Reading a nanobody interface, edit by edit

Our starting design is a nanobody set against a mostly helical surface of a DUF4065 domain-containing protein from Synechococcus. Every structure and outcome here is computed by structure prediction, and none is measured in an assay.

Target: MSLMESSAMAVPVLRAGKHLAKMSGWTYSNLEMQKILYISHMVYLGQLHEPLLEGNFEAWDYGPVHPELYHHLSSYGAKSIPESAFENIKDLNKITHSKEMAVLKGVARNFHHPSGPTLIGITHQAKGAWRKRYKPETRGIIISNSDVFEEYEKRYTDQQQQTVRQ

Starting nanobody: EVQLVESGGGLVQPGGSLRLSCAASDYKVSDYDMGWYRQAPGKGREFVAAIFFTGFTIYADSVKGRFTISRDNSKNTVYLQMNSLRAEDTAVYYCAAGNILLGGGPYWGQGTQVTVSS

Folding the sequences together gives this model.
Amino acid sequence: MSLMESSAMAVPVLRAGKHLAKMSGWTYSNLEMQKILYISHMVYLGQLHEPLLEGNFEAWDYGPVHPELYHHLSSYGAKSIPESAFENIKDLNKITHSKEMAVLKGVARNFHHPSGPTLIGITHQAKGAWRKRYKPETRGIIISNSDVFEEYEKRYTDQQQQTVRQ
Amino acid sequence: EVQLVESGGGLVQPGGSLRLSCAASDYKVSDYDMGWYRQAPGKGREFVAAIFFTGFTIYADSVKGRFTISRDNSKNTVYLQMNSLRAEDTAVYYCAAGNILLGGGPYWGQGTQVTVSS
């Protein structure tokens, strides 16, 4: 345990992905799940100072991608991911994973908000972690948890500066 | 257009309690980071407490253990329960709303006066 005597530990991406897909009623595609999970990871890091997900995202053409999740879901192409894709994956536990579930729920709701950003726009921000690391001809570029945390802090700082503009 | 309306301020004796309310219009409070700030005369605005859209809460050191922020999504309202009030808590209390994912904001209410005096 890095900071406290609790059961709060990074979760496997497939368990988080299953929970997210189930919450949507099995309507998200692979790419949509990648983007929502990336933002959830960023929010969790920023607010709790701990990683939500095990492993790292990588900088791919369409934005941040968690390779383990992508590979697991690749056979579905652009289609919605069905429950059968997660047949052998355990659900998140309501008691021990309540913080993780709260972040996934909150972030997913924000992407459905009428004033919300597009999934592409939010992950391709000029000062974001993906933009910082992405190189078109290089595969496997890691987006570290530090990179993701810095993105959260930068977004927060940028919002604070908007307060002065009356 | 986001509007925030604070209520529940008043005059209270030291050691007393008040509950502030912040009602929001045109959006769900559960989609935003909601916060309370306060400003005493001649002073800068000071952070008091926040509840993030995730439900996580944070508090300024000066109010930990005495104040509790909470959210009632069915009433679209955020509360600040203030117990064991002290003279130094006297201020205008402002509700604020923001969300780094949605842009815009932060948005501020007009404030409600809390006076702690014997």

Residues are numbered sequentially along each chain, not by an antibody scheme. In the binder's CDR1, Asp31 forms a salt bridge with target Arg109. In CDR2, Phe52, Thr54 and Phe56 gather around target Gln47, while Phe53 covers target Val43, Gly106 and Val107. In CDR3, Ile100 lies along the target helix bearing Tyr152 and Tyr156, and Leu101 reaches target Ile39. All edits are to the binder, and this design is our first running best.

True or false: Thr54Ser/Phe56Thr/Asn99Leu/Gly105Gln should favor binding.

Result: False; predicted binding falls sharply. In the running best, Thr54 and Asn99 hydrogen-bond to target Gln47 and Asn110 respectively, Phe56 covers target Leu48 and Val103, and Gly105 grazes target Gln162. The variant cannot be placed reliably, so contacts cannot identify a culprit. We keep the starting design.

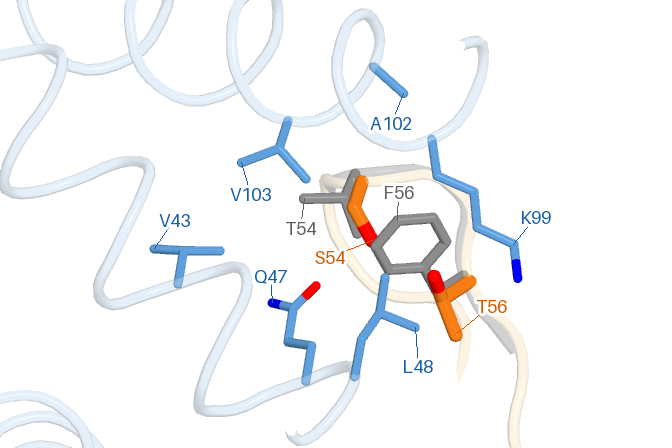
Thr54Ser and Phe56Thr, overlaid on the earlier pose near target Gln47 and Leu48, with old side chains gray, new ones orange and target residues blue. In every panel, a dashed line is a polar contact in that particular model; only those that persist from model to model count as bonds in the text.

Is Ser30Asp/Asp31Glu/Ile58Arg a gain or a loss?

Result: Seemingly a large gain in predicted binding, and our new running best. Asp30 keeps the backbone hydrogen bond to target Arg109. Glu31 gives up the salt bridge there and hydrogen-bonds to target His113. In CDR2, where Ile58 had no lasting partner, the longer Arg58 donates a hydrogen bond to the backbone of target Gly46. That reach may help, but the three edits share the credit.

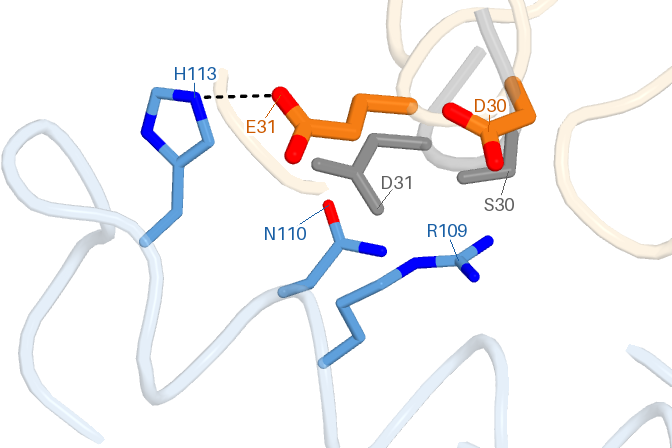
Asp31Glu and Ser30Asp beside target Arg109, Asn110 and His113.

If we swap in Ile100Val/Leu101Tyr/Leu102Ile, does the binder hold on any differently?

Result: Yes, its predicted hold weakens. The shorter Val100 loses target Arg155. Tyr101 hydrogen-bonds to target Asn110 but leaves target Ile122, and Ile102 settles against that same asparagine. Binder Asn99 loses its own bond there, so the new bond may be merely an exchange. We drop these edits.

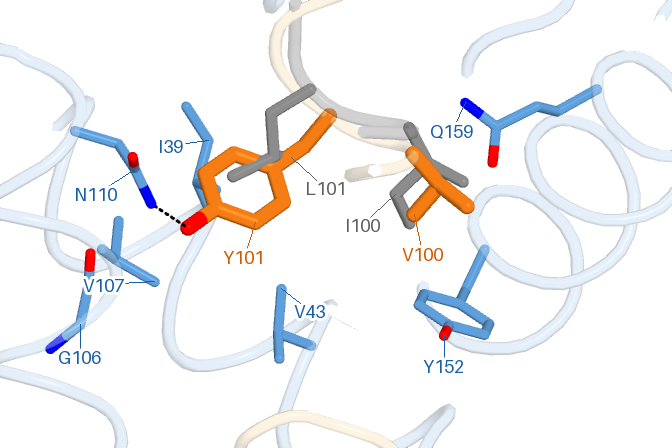
Leu101Tyr and Ile100Val among target Ile39, Val43, Asn110 and Tyr152.

Is Asp30Ser/Thr54Ser/Phe56Ser bad news for binding?

Result: No, the prediction is neither good nor bad. Ser30 lets go of target Arg109, but binder Glu31 picks up a salt bridge to it. Ser54 retains the hydrogen bond to target Gln47, and Ser56 trades broad aromatic contact for a bond to that glutamine's backbone. Losses and gains may cancel; the running best stands.

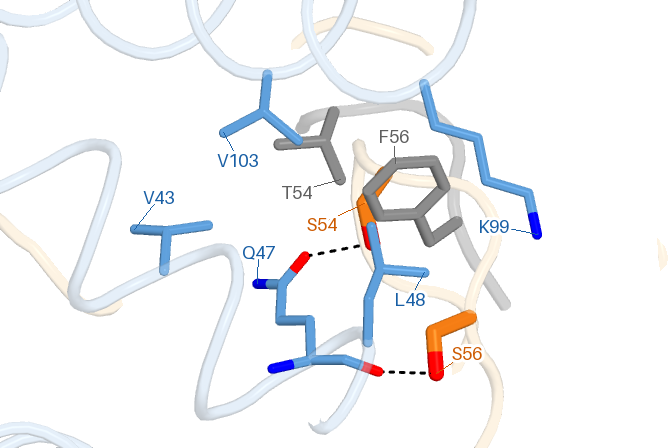
Thr54Ser and Phe56Ser around target Gln47, Leu48 and Val103.

True or false: Phe52Glu/Phe56Tyr/Asn99Thr/Leu101Gln should improve on the running best.

Result: False; it is predicted to disfavor binding strongly, and the binder docks differently. Glu52 and Gln101 hydrogen-bond to target Tyr152, and Thr99 to target Asn110. However, position 101 abandons target Ile39, Val43 and Ile122, and Tyr56 only skims the surface. The new polar contacts apparently cannot repay the lost nonpolar ones, and we discard the set.

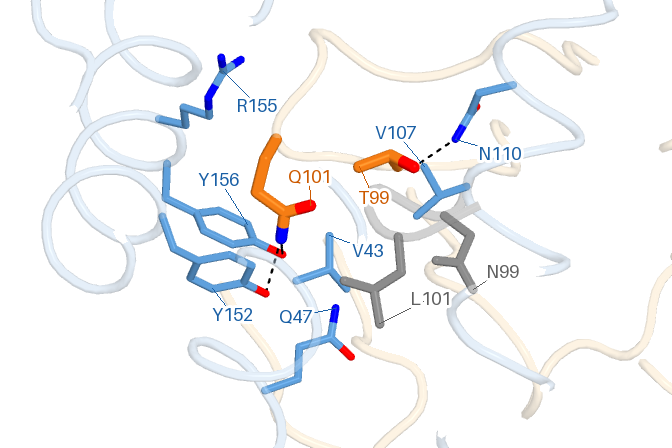
Leu101Gln and Asn99Thr near target Asn110, Tyr152 and Arg155, with the old binder overlaid on the new pose.

Would you call Phe53Met/Ile100Thr/Leu101Phe a gain or a loss?

Result: A loss, by prediction, with a shifted pose. Phe101 spreads over target Ile39, Met42, Val43 and Tyr152. But Met53 keeps only a glancing contact with target Gly106, and Thr100 leaves target Tyr152 and Tyr156, making a backbone bond to target Gln159. One well-nestled ring does not rescue the set, so we pass.

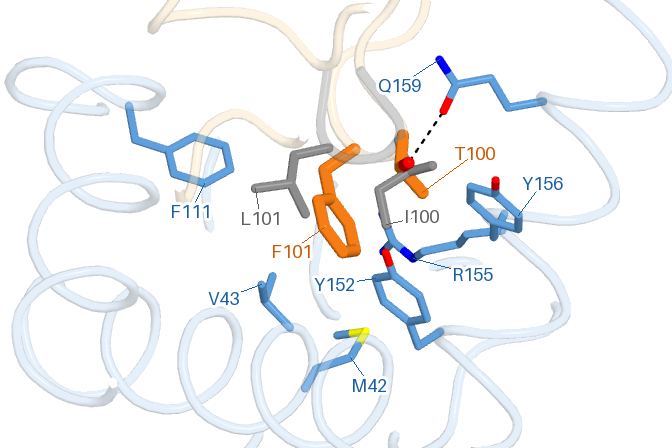
Leu101Phe and Ile100Thr among target Met42, Val43, Tyr152 and Tyr156.

With Ile100Asn alone, does the grip change?

Result: Yes, it is predicted to loosen. Asparagine still meets target Arg155 and Gln159 but loses Tyr152 and Tyr156, and binder Leu101 slips off target Asn110. Since this edit stands alone, we can infer that isoleucine's branched hydrocarbon suits those aromatic rings better than a polar amide. Ile100 stays.

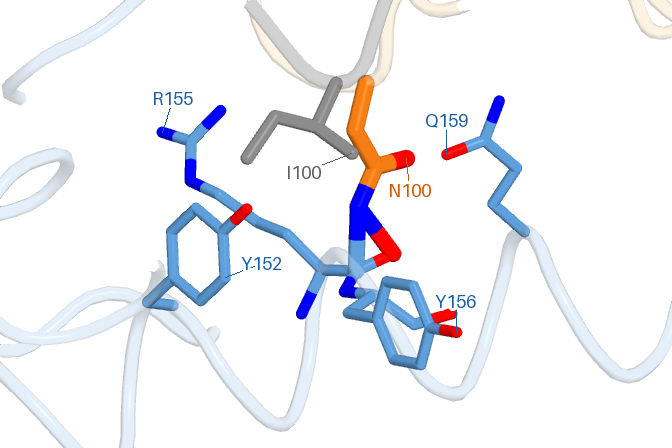
Ile100Asn beside target Tyr152, Arg155, Tyr156 and Gln159.

Should we expect bad news from Phe53Leu/Phe56Thr/Leu101Ile/Tyr107Gln?

Result: No, the prediction is good news, and all four edits enter the running best. The edited residues actually touch less: Leu53 only brushes the target, Ile101 retains just target Ile39, and position 107 still has no partner. Thr56 swaps aromatic contact for a hydrogen bond to the backbone of target Gln47.

The explanation may lie in the shifted pose. Binder Glu31 now pairs with target Arg109, and binder Asp33 bonds to target Gln47. Binder Arg58 leaves target Gly46 and sits by Glu153 and Tyr156.

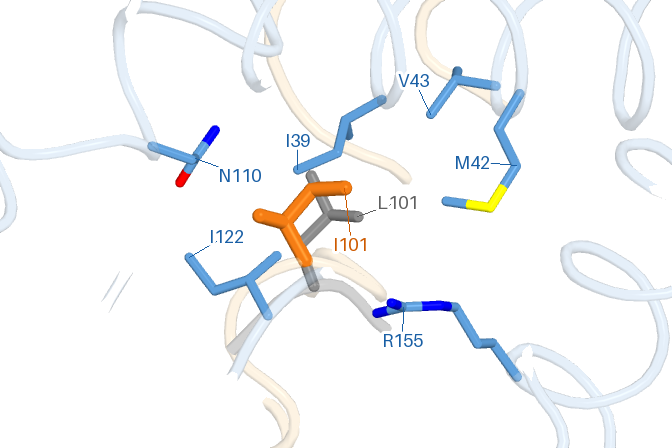
Leu101Ile near target Ile39, Met42 and Val43.

True or false: Gly104Asn should favor binding.

Result: False; predicted binding is essentially unaffected. This CDR3 glycine grazes target Gln159, and asparagine adds only faint contacts with target Gly116 and Pro117, while binder Asn99 loses a backbone bond to that glutamine. The position seems peripheral, and we keep glycine.

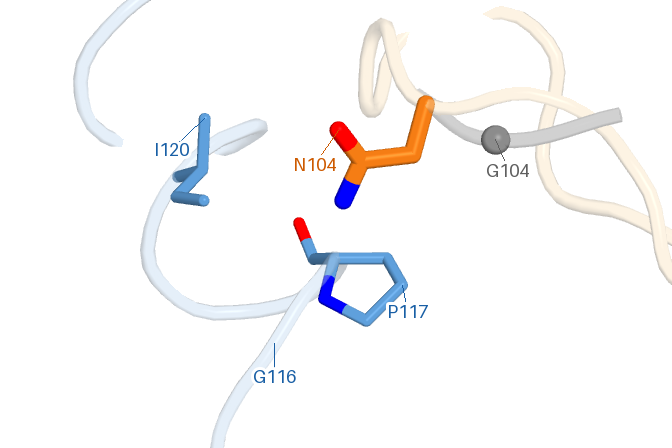
Gly104Asn near target Gly116, Pro117 and Ile120.

Where does Leu53Ser/Gly103Ile/Gly105Glu fall, gain or loss?

Result: Seemingly a heavy loss in predicted binding. Ile103 finds target Asn110 and Pro117, and Glu105 hydrogen-bonds to target Gln166. Yet Ser53 disengages, binder Thr54 loses its backbone bond to target Gln47, and binder Ile100 leaves target Tyr152. Replacing two glycines may also restrict how CDR3 bends. None of these edits is kept.

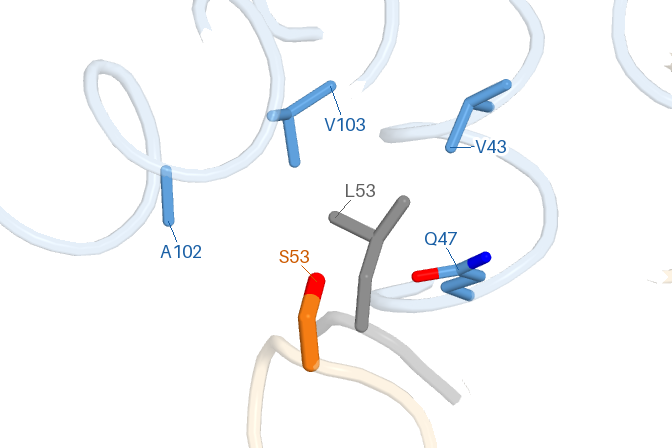
Leu53Ser near target Val43, Gln47, Ala102 and Val103.

If we swap in Arg58Met, does the binder hold on differently?

Result: Yes, its predicted hold is far weaker. Arginine lies against target Tyr156 and forms a salt bridge with target Glu153. Methionine, also long and flexible but uncharged, preserves only the tyrosine contact. That points to the charge pair as the valuable part, and Arg58 stays.

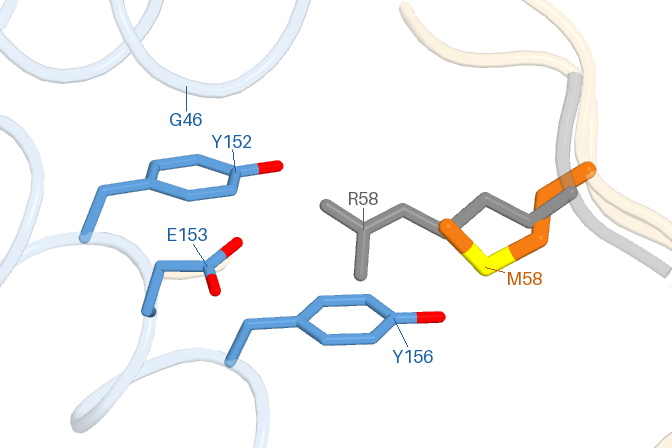
Arg58Met beside target Glu153 and Tyr156.

Does Tyr32Asn/Phe52His/Leu53Pro spell bad news?

Result: Yes, predicted binding declines. Asn32 hydrogen-bonds to target Asn110, where tyrosine had rested. His52 keeps target Gln47 but loses Tyr156, and Pro53 makes only light contact. Binder Asp33 and Thr54 each lose a bond to that glutamine, perhaps because proline constrains CDR2, though no single edit is isolated. The running best stands.

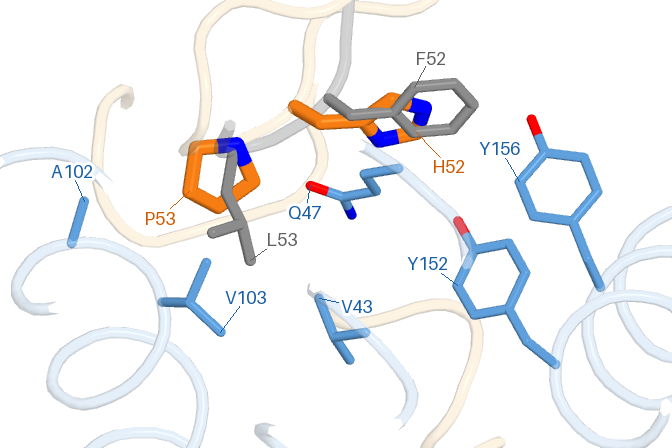
Leu53Pro and Phe52His near target Gln47, Ala102 and Tyr156.

True or false: Arg58Tyr should favor binding.

Result: False; the predicted loss is large. Tyrosine hydrogen-bonds to target His49 but gives up both Glu153 and Tyr156. Two quite different neutral replacements have now fared badly, strengthening the inference that this spot wants a positive charge. We retain arginine.

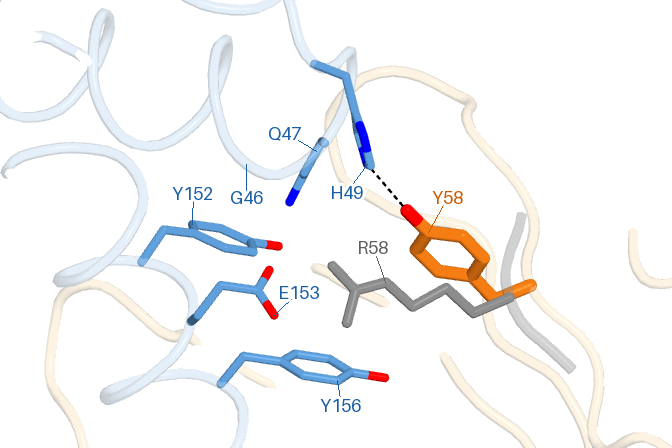
Arg58Tyr among target His49, Glu153 and Tyr156.

What is your verdict on Glu31Asp/Phe52Asn/Ile100Thr/Gly104Asp, gain or loss?

Result: A predicted loss, so we set it aside. Glu31 bridges target Lys105 and Arg109, whereas the shorter Asp31 pairs only with the lysine. Asn52 loses target Tyr156, Thr100 loses target Tyr152 and Arg155, and Asp104 remains peripheral. Binder Arg58 also loses its salt bridge, so several causes are plausible.

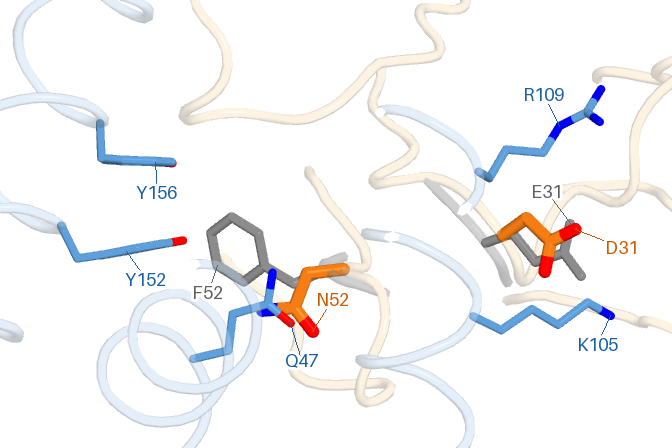
Glu31Asp and Phe52Asn with target Gln47, Lys105, Arg109 and Tyr156.

Does Phe52Val/Leu53Pro/Ile100Leu/Gly105Leu change the binder's hold?

Result: Yes, the predicted hold is much poorer, and no trustworthy pose emerges. The edits replace Phe52 and Ile100, both neighbors of target Tyr156, along with two lightly engaged residues. All the newcomers are nonpolar, so nonpolar character alone seems insufficient, but we have no new contacts to explain why. The running best stands.

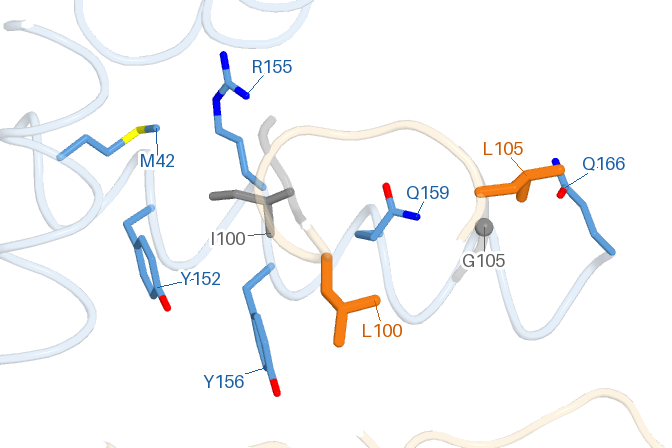
Ile100Leu and Gly105Leu with target Tyr152, Tyr156 and Gln166.

Is Asn99Leu bad news for binding?

Result: No, it is predicted good news, and we keep it. Asparagine touched target Asn110 and made a backbone bond to target Gln159. Leucine drops that bond and reaches target Val43 and Val107, nonpolar partners that plausibly suit it better. Binder Ile101 moves from target Ile39 to Tyr156, and Ile100 leaves target Tyr152. This same edit was in our first, poorly rated design: a combination's outcome need not describe each member.

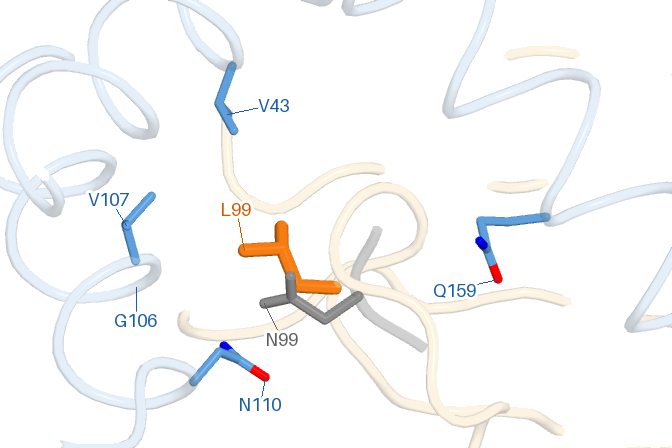
Asn99Leu beside target Val43, Val107 and Asn110.

That gives the best design overall, with a confidently modelled interface and predicted binding far better than the start. It carries Ser30Asp/Asp31Glu/Phe53Leu/Phe56Thr/Ile58Arg/Asn99Leu/Leu101Ile/Tyr107Gln.

Final nanobody: EVQLVESGGGLVQPGGSLRLSCAASDYKVDEYDMGWYRQAPGKGREFVAAIFLTGTTRYADSVKGRFTISRDNSKNTVYLQMNSLRAEDTAVYYCAAGLIILGGGPQWGQGTQVTVSS

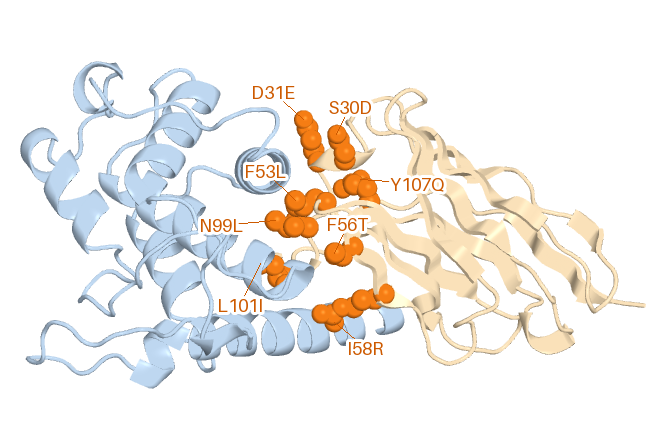
The final complex, with the target pale blue, the binder pale orange and side chains that differ from the start as orange spheres.

So what does this target want? Single edits give the clearest evidence: the predictions favor arginine at binder position 58 opposite target Glu153, leucine at 99 against target Val43 and Val107, and isoleucine at 100 beside target Tyr156.

With less certainty, they favor binder Glu31 spanning target Lys105 and Arg109, Phe52 against target Gln47 and Tyr156, and a branched nonpolar residue at 101. Small hydrogen-bonding residues at binder positions 33, 54 and 56 surround target Gln47, while framework Tyr37 and Trp108 meet target Thr163.

The predictions argue against neutralizing binder position 58 or making 100 polar. Every design replacing Phe52 or Gly105, or putting proline at 53, also does worse, though always alongside other edits. Here an added hydrogen bond seldom appears to repay a lost salt bridge or lost nonpolar contact.